User: The target is a fungal yippee-like protein, and the binder is a nanobody of 126 residues.

Target sequence: MGFKRREYLNGSRIFGCARCGTHLTTIDSMVSRQFNGQHGRAYLFNTVVNIECGEPSDRTMTTGLHTVRDIQCVKCGIILGWKYDRAYEESQQYKEGKFILERNLLKDVEP

Starting nanobody: QVQLQESGGGLVQAGGSLRLSCAASGRRVSNYAMGWYRQAPGKEREFVATIGVLDDTLYADSVKGRFTISRDNAKNTVYLQMNSLKPEDTAVYYCAAAGPGGGAFEGKAEWAYAYWGQGTQVTVSS

Backbone model:
Amino acid sequence: MGFKRREYLNGSRIFGCARCGTHLTTIDSMVSRQFNGQHGRAYLFNTVVNIECGEPSDRTMTTGLHTVRDIQCVKCGIILGWKYDRAYEESQQYKEGKFILERNLLKDVEP
Amino acid sequence: QVQLQESGGGLVQAGGSLRLSCAASGRRVSNYAMGWYRQAPGKEREFVATIGVLDDTLYADSVKGRFTISRDNAKNTVYLQMNSLKPEDTAVYYCAAAGPGGGAFEGKAEWAYAYWGQGTQVTVSS
Repeated sequence: MGFKRREYLNGSRIFGCARCGTHLTTIDSMVSRQFNGQHGRAYLFNTVVNIECGEPSDRTMTTGLHTVRDIQCVKCGIILGWKYDRAYEESQQYKEGKFILERNLLKDVEP
Repeated sequence: QVQLQESGGGLVQAGGSLRLSCAASGRRVSNYAMGWYRQAPGKEREFVATIGVLDDTLYADSVKGRFTISRDNAKNTVYLQMNSLKPEDTAVYYCAAAGPGGGAFEGKAEWAYAYWGQGTQVTVSS
């Protein structure tokens, strides 16, 4: 087993993996807090680091058909959320290329 | 590729106990949300229990206090301990793993689960 290259972020507020603290993203990358879920459980981000993407899969979600892939922490392996590759409904296409991280799998970490 | 295999079903008298197992391959059960669903004849599949990657659990109201979901990461296996069984618990029980975009969704979001086992029959006699 070898570790993937890891990045350390800087900025005003860093989010890391809840299990292992690996840096994932910053508050400045956040697009929306009200993603999805029925309960505000996930955040949409422009960029996320230190993740591994799974294979793309077409999924019919509450907001229509999307092509998505799992994203997993490069260090500890837990699923953190998903990346949107494609949204087939025009109103949803602002998500393409962006990442969902589940709120409960994030924690504040120090630079 | 992800494969899930349920076992441990059977016939049991009301009030009895049974433990279901779901052996997984192709992924680590510790890294994904895992769940149990059931389907009685003539009814839609319904949520039973889920366990998330931080060991958080959620249960259907009909099974709270009687069923316990757990996992053994060394054996890559998820369990459902079923106590105080009732005839109404008679169903085929399915193990499920979250697919891409499914996350740690609550059980009513069946579409979040992309990988399913073949099911194991549980029959509770009165």

Where is the site?

Model: It spans target strands carrying S57, R59, V68, D70, Q72, W82 and E102, loops including R19, Q38, H39, M61 and G77 to I79, and the helical residues N104 and L105. Numbering runs sequentially along each chain, without an antibody scheme. All structures and outcomes here are computed predictions, unchecked by experiment. Each design is compared with the template, the best design so far.

User: Binder G99, in CDR3, only grazes target R59 and D70. What is the expected outcome of G to I at position 99?

Model: Binding is predicted to be impaired relative to the template. The design has no reliable pose, so its contacts are unknown. A branched side chain may crowd the loop.

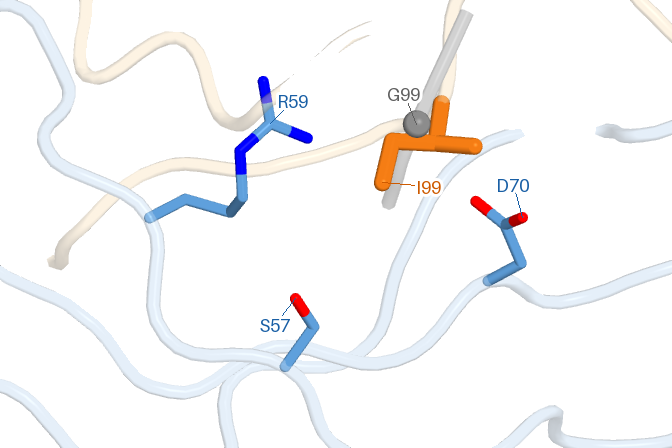
G to I at position 99, laid onto the template's pose, with the old residue gray, the new one orange and target S57, R59 and D70 blue. Each close-up shows one of several predicted models, with close polar atoms joined by dashes; only those that persist from model to model count as bonds in the text.

User: At that same glycine, does binding go down after G to K at position 99?

Model: Yes, predicted binding goes down, and the nanobody's placement is uncertain. Lysine could in principle pair with target D70, but it may be too large here, and target R59 could repel it.

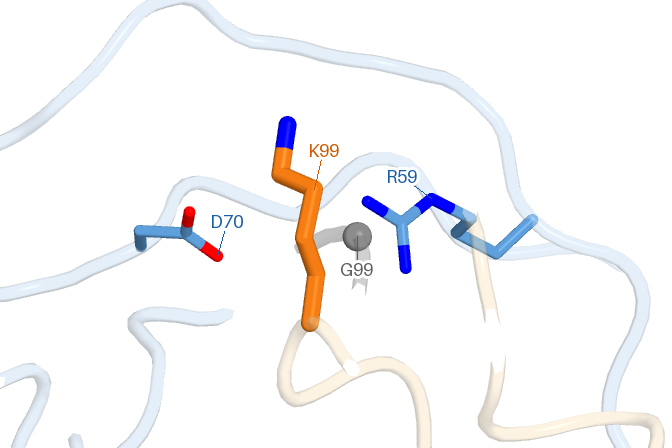
G to K at position 99, with target R59 and D70.

User: Binder P100 rests against target S57, V68, R69 and D70, and its backbone hydrogen-bonds to R59. Is P to N at position 100 neutral?

Model: No, it is predicted to be detrimental, and no dependable pose emerges. Asparagine probably lacks both the rigidity and the nonpolar surface that let proline fit against these strands.

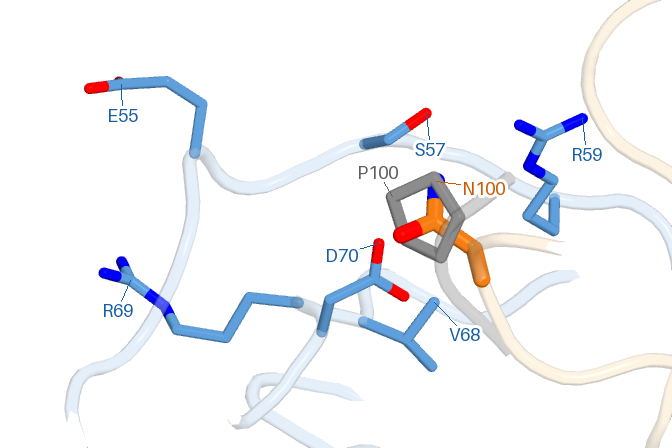
P to N at position 100, with target S57, R59, V68, R69 and D70.

User: Back at binder G99, beside target R59 and D70, report the expected outcome of G to Q at position 99.

Model: Binding is expected to be weaker than the template's, with the pose unresolved. Nonpolar, charged and neutral polar replacements all fare worse, suggesting that the loop needs glycine's small size or backbone freedom.

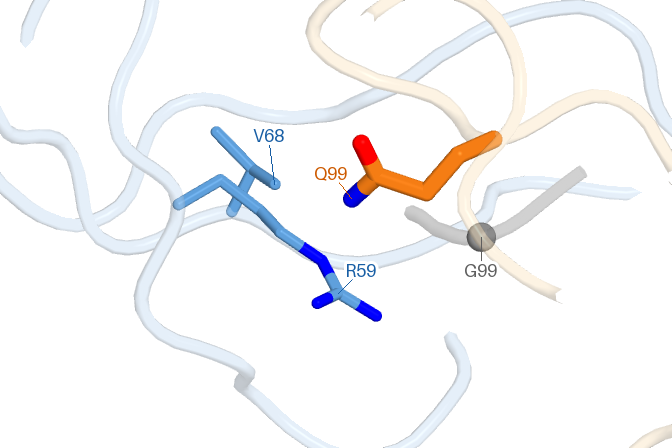
G to Q at position 99, with target R59 and V68.

User: Binder R27, in CDR1, forms a salt bridge with target D70. Does binding drop after R to E at position 27?

Model: Yes, it drops in the prediction. The new contacts cannot be trusted, but putting a negative charge near target D70 plausibly turns attraction into repulsion.

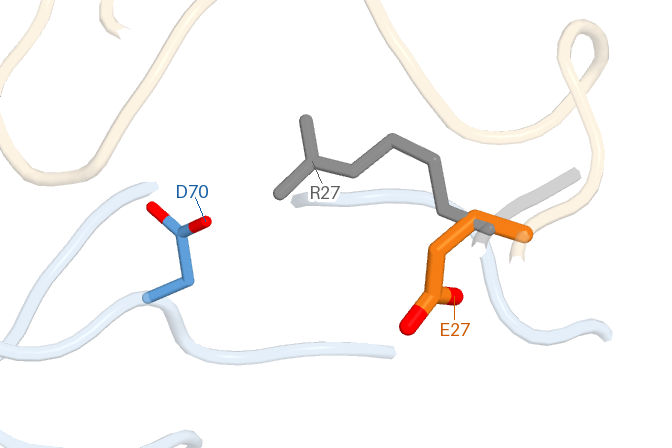
R to E at position 27, with target D70.

User: Is P to R at position 100 neutral, replacing the ring that lies against target S57 and V68?

Model: No, it is modelled as harmful, without a settled pose. Arginine might have paired with target D70, yet it fares worse just as asparagine does, which points to proline's shape as what matters.

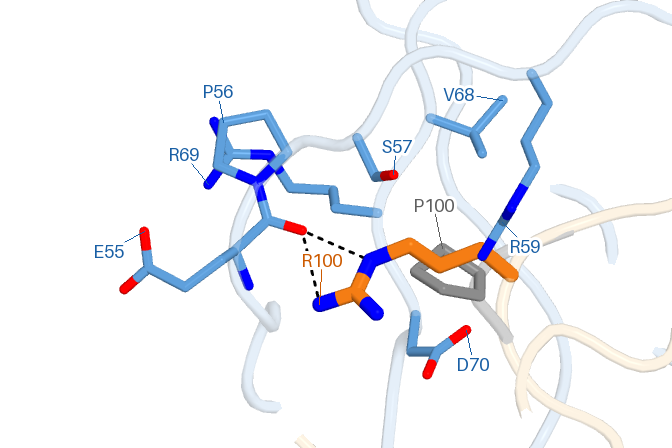
P to R at position 100, with target E55, S57, R59, V68 and D70.

User: Binder N31, in CDR1, lies against target G77 and I78, hydrogen-bonds to the G77 backbone and pairs backbone to backbone with I79. What is expected of N to R at position 31?

Model: Predicted binding is impaired, and the nanobody cannot be placed with confidence. A short amide probably suits this close approach to the target backbone better than a long, charged side chain.

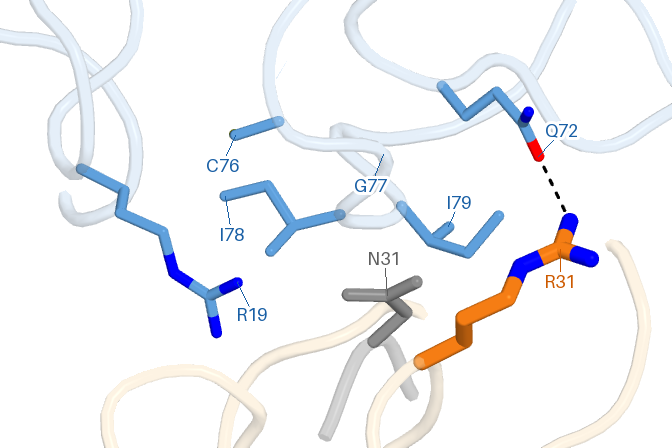
N to R at position 31, with target R19, G77, I78 and I79.

User: Binder G101 lightly brushes target M61, V68, D70 and W82. Does binding fall after G to R at position 101?

Model: Yes, it is predicted to fall. There is no trustworthy pose to inspect, but the space among those target residues may be too tight for arginine.

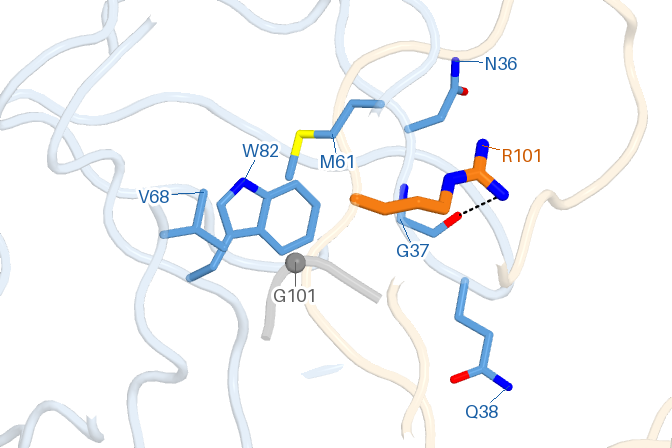
G to R at position 101, with target Q38, M61, V68 and W82.

User: Binder G102 just reaches target R59. Is G to Y at position 102 neutral for binding?

Model: Yes, about neutral in the prediction, so the template stays. The pose shifts and the tyrosine settles against target Q38. Binder D56 gains a hydrogen bond to target H39, and binder A104 meets target M61 and W82. These added contacts bring no clear benefit, and they do not reveal why.

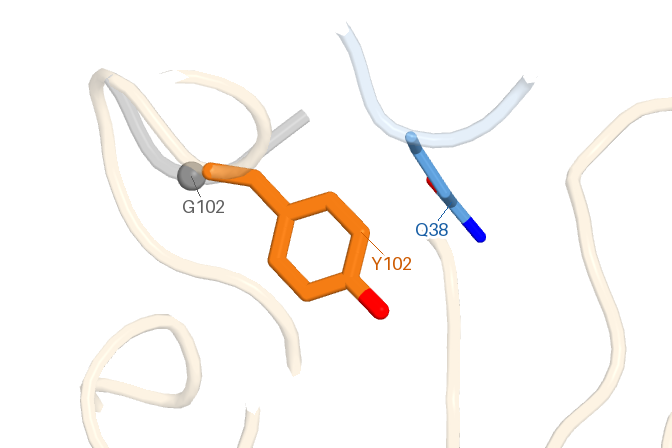
G to Y at position 102, with target Q38.

User: Binder Y32, in CDR1, hydrogen-bonds to target Q72 and leans on I79. Report the expected outcome of Y to L at position 32.

Model: Predicted binding is comparable to the template's, and the edit is not kept. Leucine loses the hydrogen bond and only skims target I79, suggesting that the tyrosine's contacts contribute modestly.

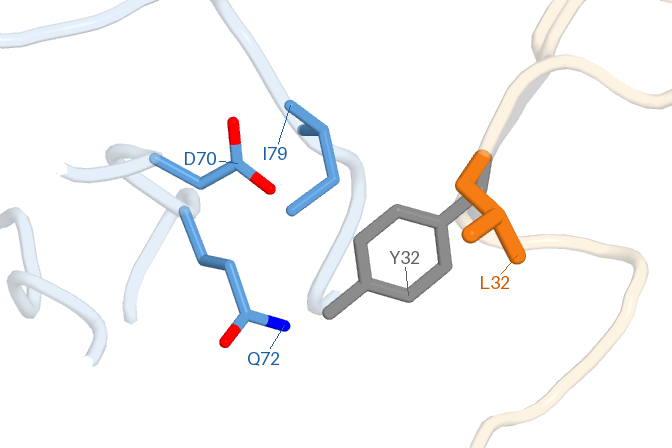
Y to L at position 32, with target D70, Q72 and I79.

User: Take Y to R at position 32 together with G to P at position 99, where the old residues meet target Q72 and I79, and graze R59 and D70, respectively. Does binding go down?

Model: Yes, predicted binding goes down sharply, leaving no credible pose. Proline restricts the backbone, which would fit the apparent need for glycine at position 99. Neither edit appears alone, however, so the blame cannot be assigned.

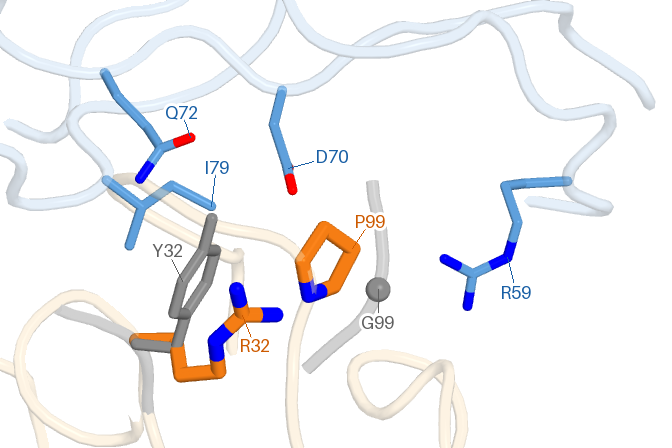
Y to R at position 32 and G to P at position 99, laid onto the template's pose, with target R59, D70, Q72 and I79.

User: Binder G103 has faint contact with target W82 and E102. Is G to R at position 103 neutral?

Model: Yes, it is computed to be roughly neutral, and the template is unchanged. The pose shifts, the arginine merely brushes target N36, G37 and W82, and binder Y32 loses its hydrogen bond to target Q72. The interface seems to accommodate the larger residue without profiting from it.

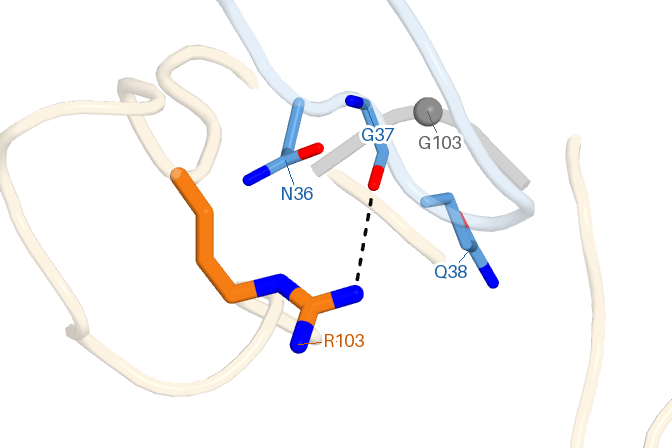
G to R at position 103, with the old binder laid onto the new pose beside target N36, G37 and Q38.

User: Returning to the binder tyrosine that meets target Q72 and I79, what is expected of Y to H at position 32?

Model: Binding is expected to be comparable, so tyrosine stays. Histidine still rests on target I79 but makes no bond to Q72. As with leucine, that hydrogen bond appears dispensable.

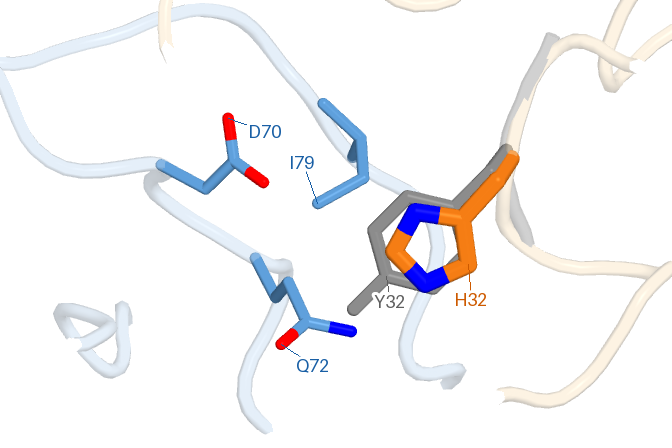
Y to H at position 32, with target D70, Q72 and I79.

User: Binder E106, in CDR3, hardly contacts target H39. Does binding decline after E to G at position 106?

Model: No, predicted binding goes up instead, and this design becomes the template. The glycine also only grazes target H39. Elsewhere, target D70 gains a hydrogen bond from the backbone of binder G101 and loses its salt bridge with binder R27. The benefit may be indirect, with glycine letting CDR3 settle differently.

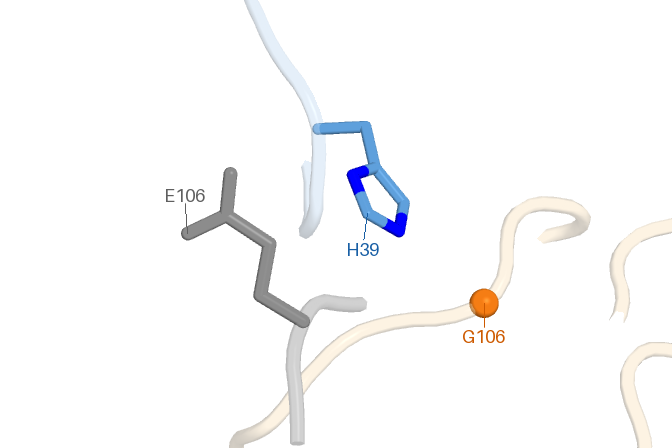
E to G at position 106, with the old binder laid onto the new pose beside target H39.

User: In this template, binder A104 sits against target I79 and L105, and its backbone hydrogen-bonds to E102. Is A to G at position 104 neutral?

Model: No, it is predicted to be beneficial and is carried into the template. The backbone bond to target E102 survives, while alanine's packing goes and binder N31 loses its hydrogen bond to the target G77 backbone. The contacts do not explain the gain, though extra backbone freedom might.

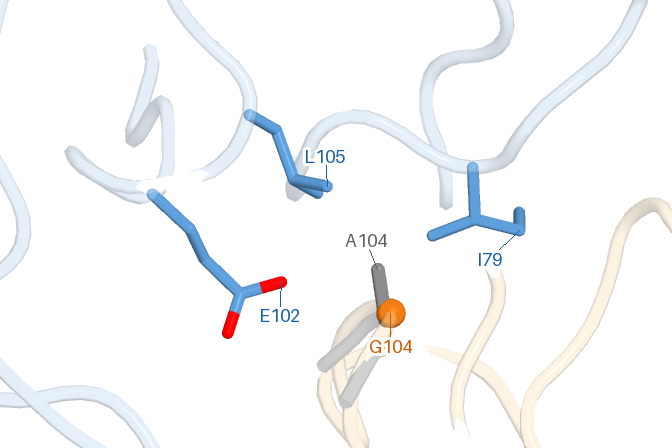
A to G at position 104, with target I79, E102 and L105.

User: Binder Y113, in CDR3, makes only glancing contact with target R59. Report the expected outcome of Y to H at position 113.

Model: Predicted binding is greatly impaired, so the template keeps tyrosine. Histidine presses against target R59, but the pose shifts. Binder Y32 and F105 lose their packing against target Q72 and E102 respectively, and binder V53 loses its backbone hydrogen bond to target R19. The tyrosine may support the loop arrangement that those contacts depend on.

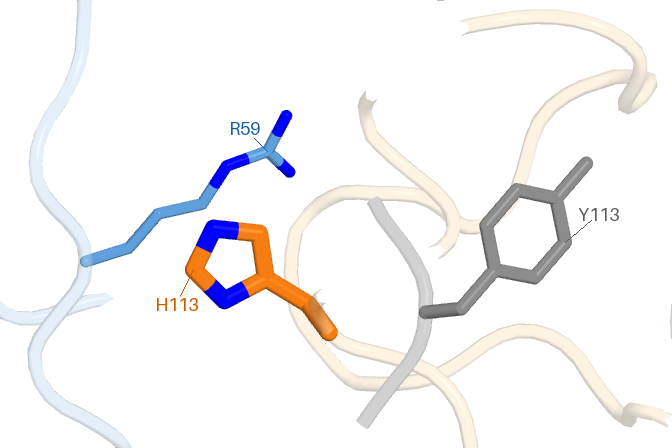
Y to H at position 113, with target R59.

User: Binder S30, in CDR1, hydrogen-bonds through its backbone to target R19, and binder A109, in CDR3, skims target Q38. Does binding go down after S to D at position 30 plus A to S at position 109?

Model: No, it is predicted to rise, and both edits are kept. The aspartate retains the backbone bond and adds a salt bridge to target R19, while the serine still only skims Q38. Binder L54 gains packing against target A18 and R19, as does binder W111 against target R59. Charge pairing is a plausible reason, but neither edit is tested alone.

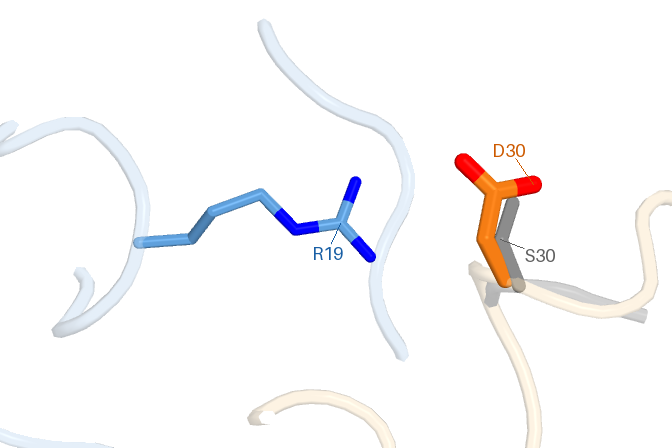
S to D at position 30, with target R19.

User: Which design is best overall?

Model: The one combining E to G at position 106, A to G at position 104, S to D at position 30 and A to S at position 109. Its predicted binding is far better than the starting nanobody's, and its interface is modelled with confidence.

Final sequence: QVQLQESGGGLVQAGGSLRLSCAASGRRVDNYAMGWYRQAPGKEREFVATIGVLDDTLYADSVKGRFTISRDNAKNTVYLQMNSLKPEDTAVYYCAAAGPGGGGFGGKSEWAYAYWGQGTQVTVSS

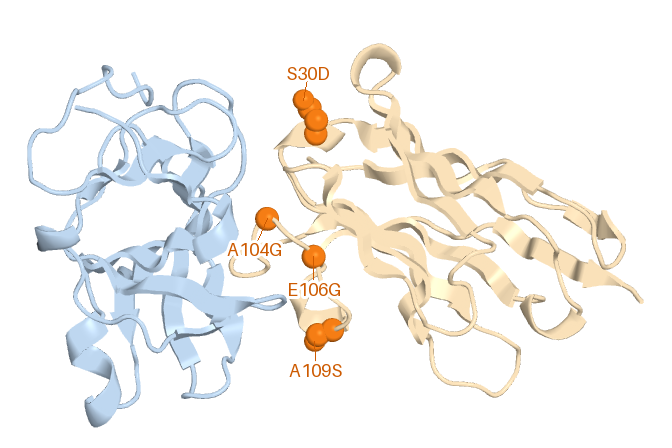
The whole final complex, with the target pale blue, the binder pale orange and the side chains that differ from the start as orange spheres.

User: What does this target want from a binder?

Model: The predictions favor a glycine-rich CDR3 that brings its backbone close to the target. Binder P100, G101 and G104 make backbone hydrogen bonds to target R59, D70 and E102 respectively, and glycine is also preferred at positions 99 and 106. Large aromatics supply packing in the model, although no edit tests them: binder F105 against target H39, E102, N104 and L105, and binder W111 against target Q38, R59 and M61.

In CDR1, the favored design has an acidic residue at position 30 facing target R19 and a short amide at position 31 beside target G77 to I79. Position 32 accepts tyrosine, histidine or leucine. In CDR2, the nonpolar V53 and L54, also untested, cover target I78, A18, R19 and L105.

The predictions argue against larger side chains at binder positions 99 and 101, replacing P100, glutamate at position 27, arginine at position 31 and histidine at position 113. Light contact with the target does not make a position safe to edit, probably because such residues can shape the loops that carry the interface.